# Side-chain changes in a minibinder against a phage tail protein

A leucine on a helix of the target, a phage tail protein, sits among several side chains of an 83-residue minibinder.

Target sequence: MTAQKGSAFLLKIGDGGQPLAYDTVAGLRTTQLSINGDTVVVTHKESGGWRELLSGAGTRSVSVSAAGIFLGSSAEAKVQSHALAGTIDDYELSFEDGAKLRGRFLVQRLDYAGDFNGERNYTLQLESSGAVLAV

Starting binder: DLYRESEEAAEFIESEKELIKYLESINPDIRILSLKVKKNKFTLKHVSKDNPVPRSITGKLKKPVSLKEAYVYVIQMHREISQ

Predicted starting complex, target first:
Amino acid sequence: MTAQKGSAFLLKIGDGGQPLAYDTVAGLRTTQLSINGDTVVVTHKESGGWRELLSGAGTRSVSVSAAGIFLGSSAEAKVQSHALAGTIDDYELSFEDGAKLRGRFLVQRLDYAGDFNGERNYTLQLESSGAVLAV
Amino acid sequence: DLYRESEEAAEFIESEKELIKYLESINPDIRILSLKVKKNKFTLKHVSKDNPVPRSITGKLKKPVSLKEAYVYVIQMHREISQ
């Protein structure tokens, strides 16, 4: 199990421009970052029934969970469209201390709660595709 | 306008199977793997033509609603997200 990082970063989505700029996905109140490593299990008779892991064979990924209130901004609408279309886009995680992580993410899950004509809460789950790099 | 159109569409939908067909008809780029609608909640799992990774969208109203009202909600949210 990979250690989790606490919240306190802004989630931003790329604007598709050149140079690429990032727009804040407004309304998010909590964010959580998880850095994950998957392992490859190798088991054979000489292992005596114990699990063996293949060194260096696993994949790394970054997961982002975020939750907040839907404000109806264009950045929010873009992320929601990606949840349905499966578009992998550019995102930035901008931390309070000035650190930034950038990568491409799939919107794996979008959850809504609320009424038709009332305030809507939403939750996002993003999963990285490719490298996530410090800027 | 969007709500009224969703309400009108829901008049002709009497099952989750019919709802799936309707949603795929208005957005032909998605394929719905499963759709459960229960009281005030729905869970949609889907893929798209360009991305076969399964993804999900869920919704929850604050109070229980009729099945028809739940279908209206699903249609409305789907249309809003598609815009």

All structures and binding outcomes here are computed, not measured.

That leucine is target Leu84. Beside it, the binder's third strand pairs with the target strand running from Gln108 to Gly114, while its third helix meets target Tyr112, Phe116 and Arg120. The starting binder serves as the best design so far until a variant outranks it.

## 1. p.Arg55Val and p.Thr58Lys

Both changes lie in the binder's third strand. Arg55 hydrogen-bonds to the backbone of target Ala83 and Leu84 and rests against Gly86, Leu106 and Gln108. Binder Thr58 pairs with target Leu110 and Tyr112 and hydrogen-bonds to Asp111.

Predicted binding after these changes is far worse than that of the best design so far. No reliable complex emerges. Valine cannot supply arginine's side-chain hydrogen bonds, a plausible cost, though the lysine may also contribute.

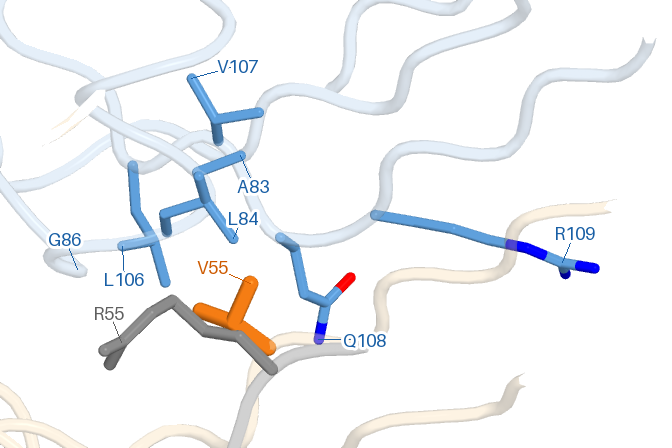
Binder p.Arg55Val, old side chain gray and new orange, with target residues including Ala83, Leu84 and Gln108 in blue. Dashes in these pictures mark polar contacts in a single prediction; a bond that most other predictions lack is treated as absent in the text.

## 2. p.Leu61Tyr and p.Glu69Lys

Binder Leu61, in the third strand, lies against target Asp115. Binder Glu69, in the third helix, grazes target Phe116.

The resulting binder is predicted to be far looser than the best design so far. Its placement is uncertain. Tyrosine may crowd the end of the strand, but that cannot be separated from the charge reversal.

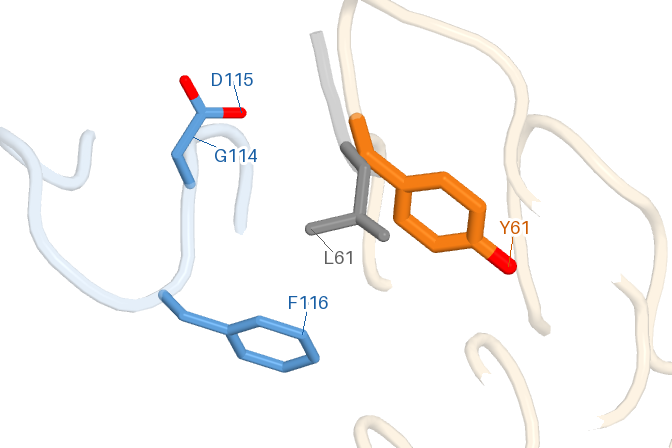
Binder p.Leu61Tyr, overlaid on the earlier pose, near target Gly114, Asp115 and Phe116.

## 3. p.His46Phe and p.Thr58Ser

His46, in the binder's second strand, touches target Leu84 and hydrogen-bonds to the backbone there and at Ala83. Binder Thr58 contacts target Asp111.

This variant likely binds far more loosely than the best design so far, according to the prediction, and finds no dependable position. Phenylalanine keeps a ring but lacks histidine's hydrogen-bonding nitrogens, which may matter more than serine's missing methyl group.

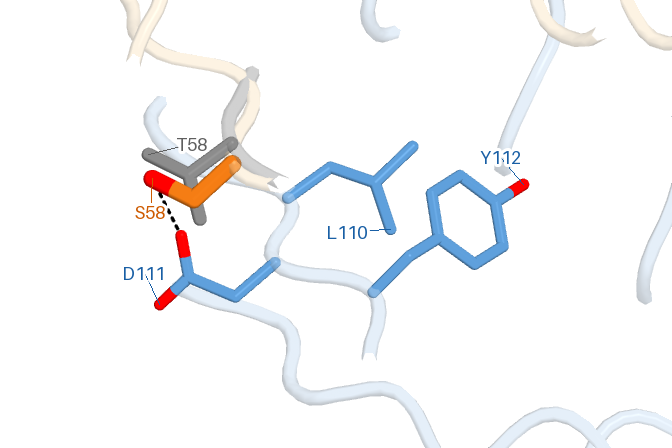
Binder p.Thr58Ser beside target Leu110, Asp111 and Tyr112.

## 4. p.Arg55Ser and p.Val72Ala

Binder Arg55 reaches the backbone of target Ala83 and Leu84. Val72, in the binder's third helix, only brushes target Phe116.

Against the best design so far, this variant loses heavily on predicted affinity. Its contacts cannot be assigned. Serine is probably too short to replace arginine, and alanine could also loosen the binder's own packing.

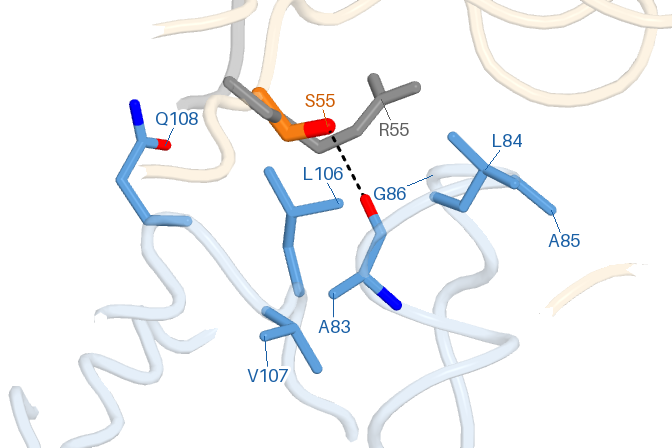
Binder p.Arg55Ser near target Ala83, Leu84, Gly86, Leu106 and Gln108.

## 5. p.Asn27Phe and p.Ile30Tyr

Binder Asn27, in a loop, skims target Leu84, while Ile30, in the binder's first strand, sits against it.

Incorporating both changes is expected to reduce affinity sharply relative to the best design so far. No trustworthy arrangement results. Two aromatic rings may be more than the space around the leucine can hold.

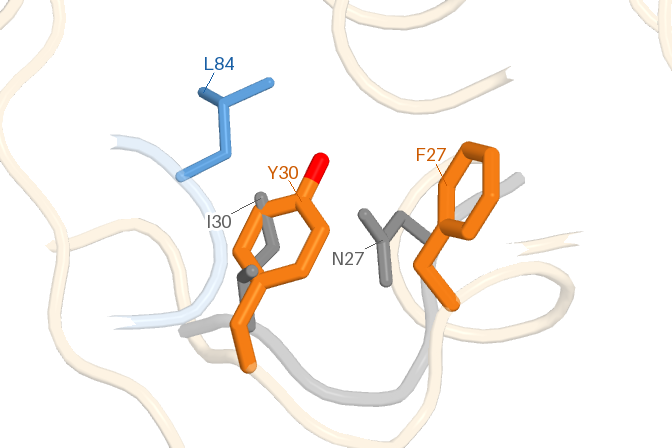
Binder p.Ile30Tyr and p.Asn27Phe around target Leu84.

## 6. p.Thr58Ser and p.Glu80Gln

Binder Thr58 both touches and hydrogen-bonds to target Asp111. Glu80, in the binder's third helix, forms a salt bridge with target Arg120.

Modelled binding after these changes is better than that of the best design so far, and both are carried forward. Ser58 keeps the strand pairing and the bond to target Asp111, with less packing, and binder Gln80 hydrogen-bonds to target Arg120. Binder Ser48 and Ile57 lose their packing against target Ala85 and Leu110, respectively. These contacts do not explain the gain. Serine's acceptability here does point to p.His46Phe as the likelier problem in trial 3.

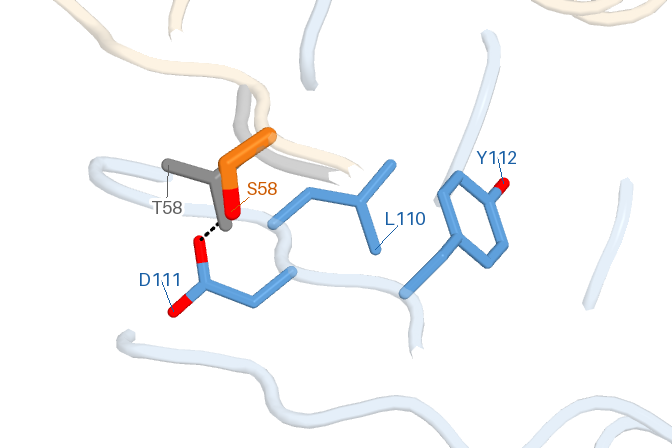
Binder p.Thr58Ser with target Leu110, Asp111 and Tyr112.

## 7. p.Glu69Lys and p.Ile81Met

In the binder's third helix, Glu69 lies at the fringe of target Phe116. Binder Ile81 nestles against target Gln80, Leu84 and Tyr112.

The resulting binder is predicted to be tighter than the best design so far, and both changes are kept. Met81 touches the same three residues, while Lys69 has no consistent partner in this model. Flexible methionine may fit the largely hydrophobic patch better, although the charge reversal could also help. Since lysine is tolerated here, p.Leu61Tyr becomes the main suspect in trial 2.

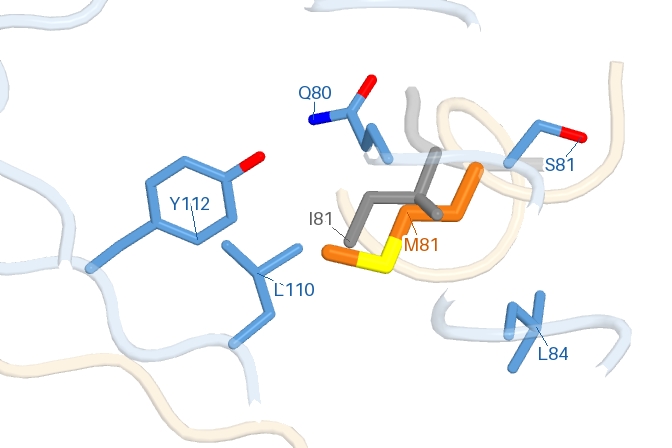
Binder p.Ile81Met near target Gln80, Leu84, Leu110 and Tyr112.

## 8. p.Ser58Val and p.Lys60Trp

Binder Ser58 hydrogen-bonds to target Asp111. Further along the third strand, binder Lys60 pairs through its backbone with target Tyr112 and Gly114.

The computed outcome is a binder likely far looser than the best design so far. Strand pairing survives, and Trp60 leans on target Ala113, but Val58 meets target Asp111 without a hydrogen bond. A nonpolar group against that carboxylate may be costly, as may the tryptophan.

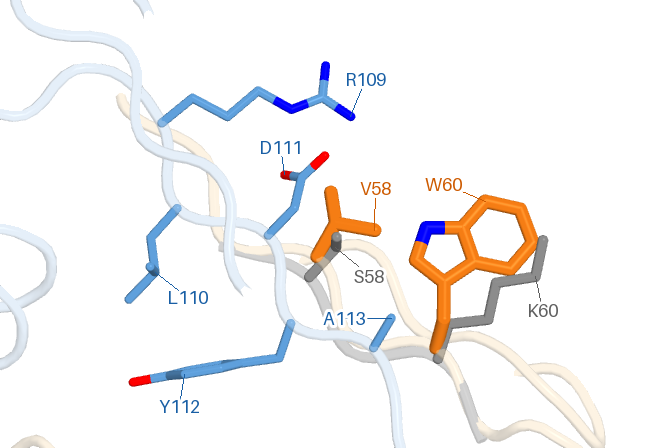
Binder p.Ser58Val and p.Lys60Trp along target Arg109 to Ala113.

## 9. p.His46Phe and p.Arg55Leu

Binder His46 and Arg55 both hydrogen-bond to the backbone of target Ala83 and Leu84.

Against the best design so far, this variant loses by a wide margin on predicted affinity. No convincing complex forms. Carbonyls at the end of a helix lack their usual partners, and these hydrophobic replacements probably leave them unsatisfied.

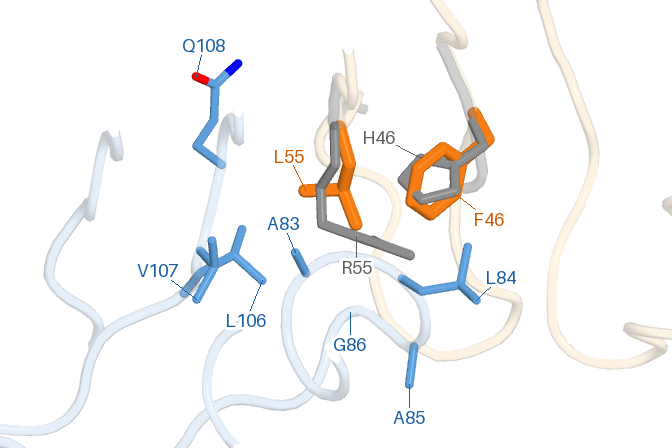
Binder p.Arg55Leu and p.His46Phe near target Ala83, Leu84, Gly86 and Leu106.

## 10. p.Ile30Tyr and p.Met81Ser

Binder Ile30 and Met81 both contact target Leu84, and the methionine also reaches target Gln80 and Tyr112.

Incorporating the pair is expected to leave affinity far below that of the best design so far. The binding geometry is unresolved. Tyrosine may crowd the leucine, as suspected in trial 5, while serine may leave a gap beside it.

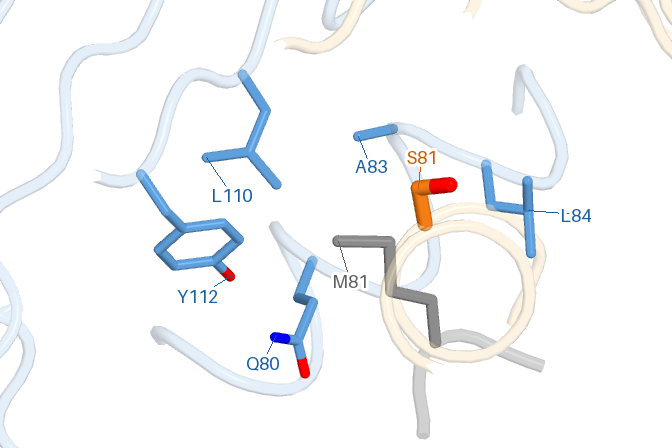
Binder p.Met81Ser, overlaid on the earlier pose, near target Gln80, Leu84 and Tyr112.

## 11. p.His46Ile and p.Ser58His

Binder His46 bonds to the end of the target helix, and binder Ser58 to target Asp111.

Predicted binding after these changes is far worse than that of the best design so far, with no reliable placement. Isoleucine cannot make His46's side-chain hydrogen bonds, and histidine may be too bulky at position 58.

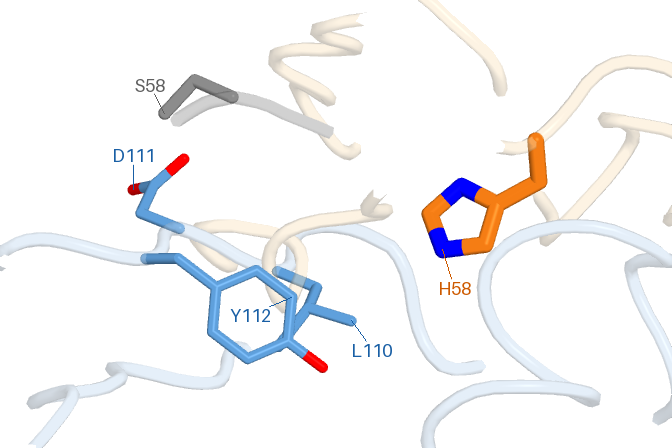
Binder p.Ser58His, overlaid on the earlier pose, beside target Leu110, Asp111 and Tyr112.

## 12. p.Val53Glu and p.Gln80Glu

Val53, in the loop before the binder's third strand, rests on target Leu106. Binder Gln80 now makes only glancing contact with target Gln80 and Arg120.

The resulting binder is modelled as tighter than the best design so far, and both changes are carried forward. Glu53 still touches target Leu106. Binder Glu80 regains the salt bridge to target Arg120 and both touches and hydrogen-bonds to target Gln80. Binder Gln76 gains a hydrogen bond to target Asn117. This polar network may help, but trial 6 improves while giving up the same glutamate, so Glu53 or the changed surroundings could be responsible.

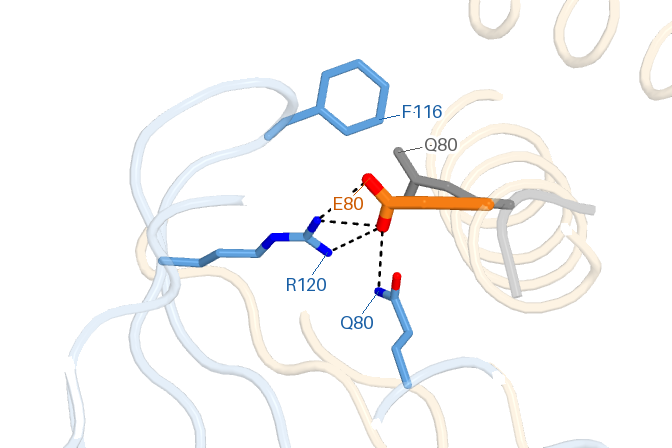
Binder p.Gln80Glu with target Gln80, Phe116 and Arg120.

## 13. p.Lys60Tyr and p.Met77Val

Binder Lys60 pairs with the target strand and now also touches target Ala113. Met77, in the binder's third helix, spans target Tyr112 and Arg120.

By computation, this binder is likely far looser than the best design so far. Tyr60 keeps the lysine's contacts, but Val77 reaches only target Tyr112. Binder Met81 gains contact with target Ala83 as Ile57 loses it, and binder Lys62 and Lys69 stop resting against target Gly114 and Phe116, respectively. The shorter valine may shift the packing, with tyrosine possibly adding strain.

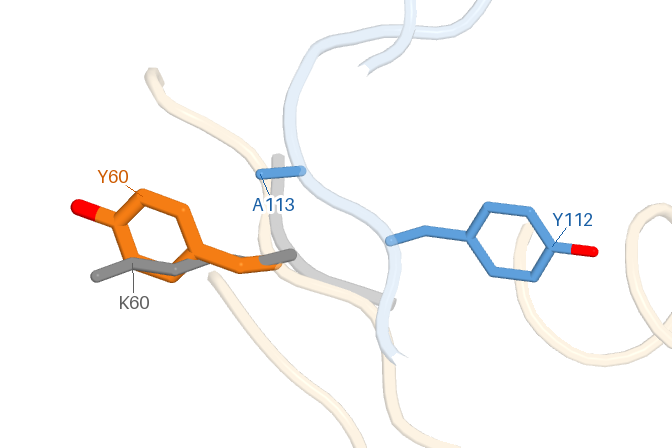
Binder p.Lys60Tyr beside target Tyr112 and Ala113.

## 14. p.Glu53Phe and p.Met77Val

Binder Glu53 lies against target Leu106, and binder Met77 against target Tyr112 and Arg120.

Against the best design so far, this variant loses on predicted affinity. Phe53 adds contact with target Gln108, but Val77 again misses target Arg120. Target Ala83 again trades binder Ile57 for Met81, and binder Gln76 loses its bond to target Asn117. The repeated pattern suggests that methionine's reach matters, though valine is not tested alone.

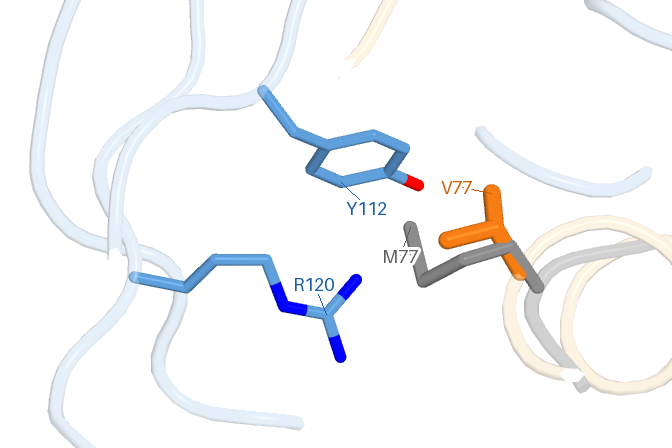
Binder p.Met77Val with target Tyr112 and Arg120.

## 15. p.Ser58Val and p.Lys69Trp

Binder Ser58 hydrogen-bonds to target Asp111, and binder Lys69 by now lies against target Phe116.

Incorporating these changes is expected to cut affinity steeply from that of the best design so far. The binder cannot be placed with confidence. As in trial 8, valine removes a hydroxyl that probably suits the aspartate, and tryptophan may crowd the phenylalanine.

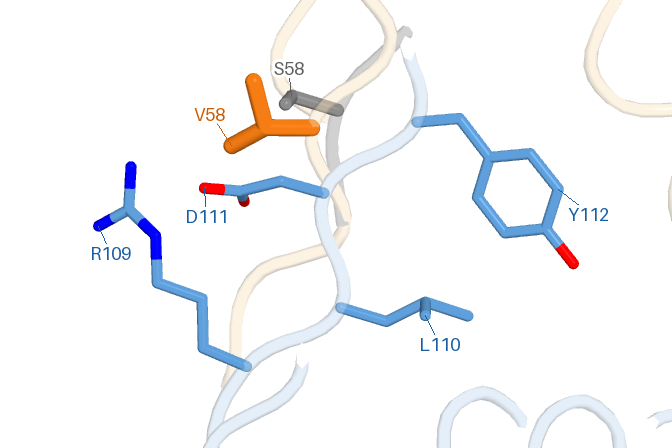
Binder p.Ser58Val along target Arg109 to Tyr112.

## 16. p.Asn51Asp and p.Lys62Leu

Both positions lie in binder loops. Asn51 touches target Gly86 and hydrogen-bonds to its backbone. Binder Lys62 touches target Gly114 and pairs with it backbone to backbone.

Predicted binding after these changes is far worse than that of the best design so far, and the complex is ill defined. Aspartate lacks asparagine's hydrogen-bond donor and may repel a backbone carbonyl. Leucine's share is unknown.

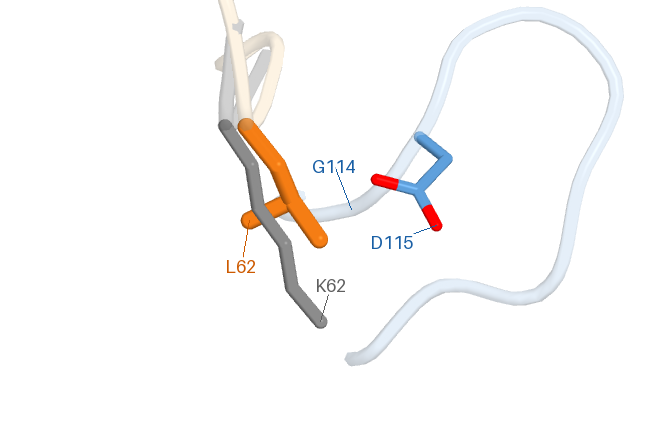
Binder p.Lys62Leu, overlaid on the earlier pose, near target Gly114 and Asp115.

## The resulting design

The best design overall comes from trial 12 and is predicted to bind far better than the start. It carries p.Val53Glu, p.Thr58Ser, p.Glu69Lys and p.Ile81Met, with position 80 back at glutamate.

Final binder: DLYRESEEAAEFIESEKELIKYLESINPDIRILSLKVKKNKFTLKHVSKDNPEPRSISGKLKKPVSLKKAYVYVIQMHREMSQ

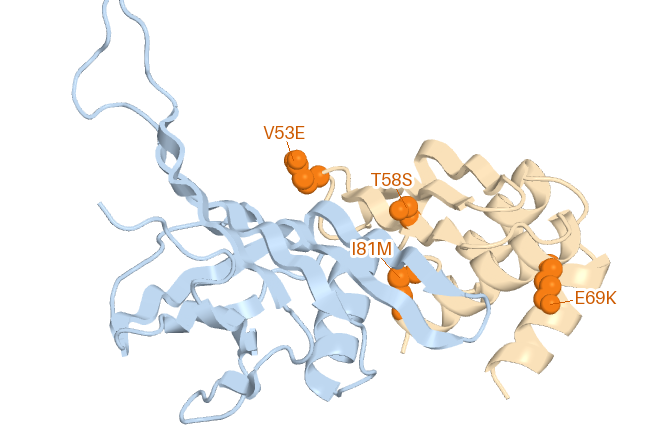
The whole final complex, with the target pale blue, the binder pale orange and side chains that differ from the start as orange spheres.

## What this target wants

Because changes come in pairs, preferences at single positions are inferences. The predictions favor a binder strand, positions 56 to 62, paired with target Gln108 to Gly114, with a small hydroxyl side chain at binder position 58 facing target Asp111. They also favor hydrogen-bond donors, binder His46, Asn51 and Arg55, aimed at the backbone where the target helix ends.

Around target Leu84 and Tyr112, they favor aliphatic packing from binder Ile30 and Ile57 and long, flexible methionines at 77 and 81. Binder Tyr3, Leu61 and Tyr73 cover target Phe116, and a polar residue at binder position 80, glutamate in the best design, faces target Arg120.

The predictions disfavor variants that remove those donors, shorten binder positions 77 or 81, put valine or larger residues at 58, or bring bulky aromatics to 30, 60, 61 or 69.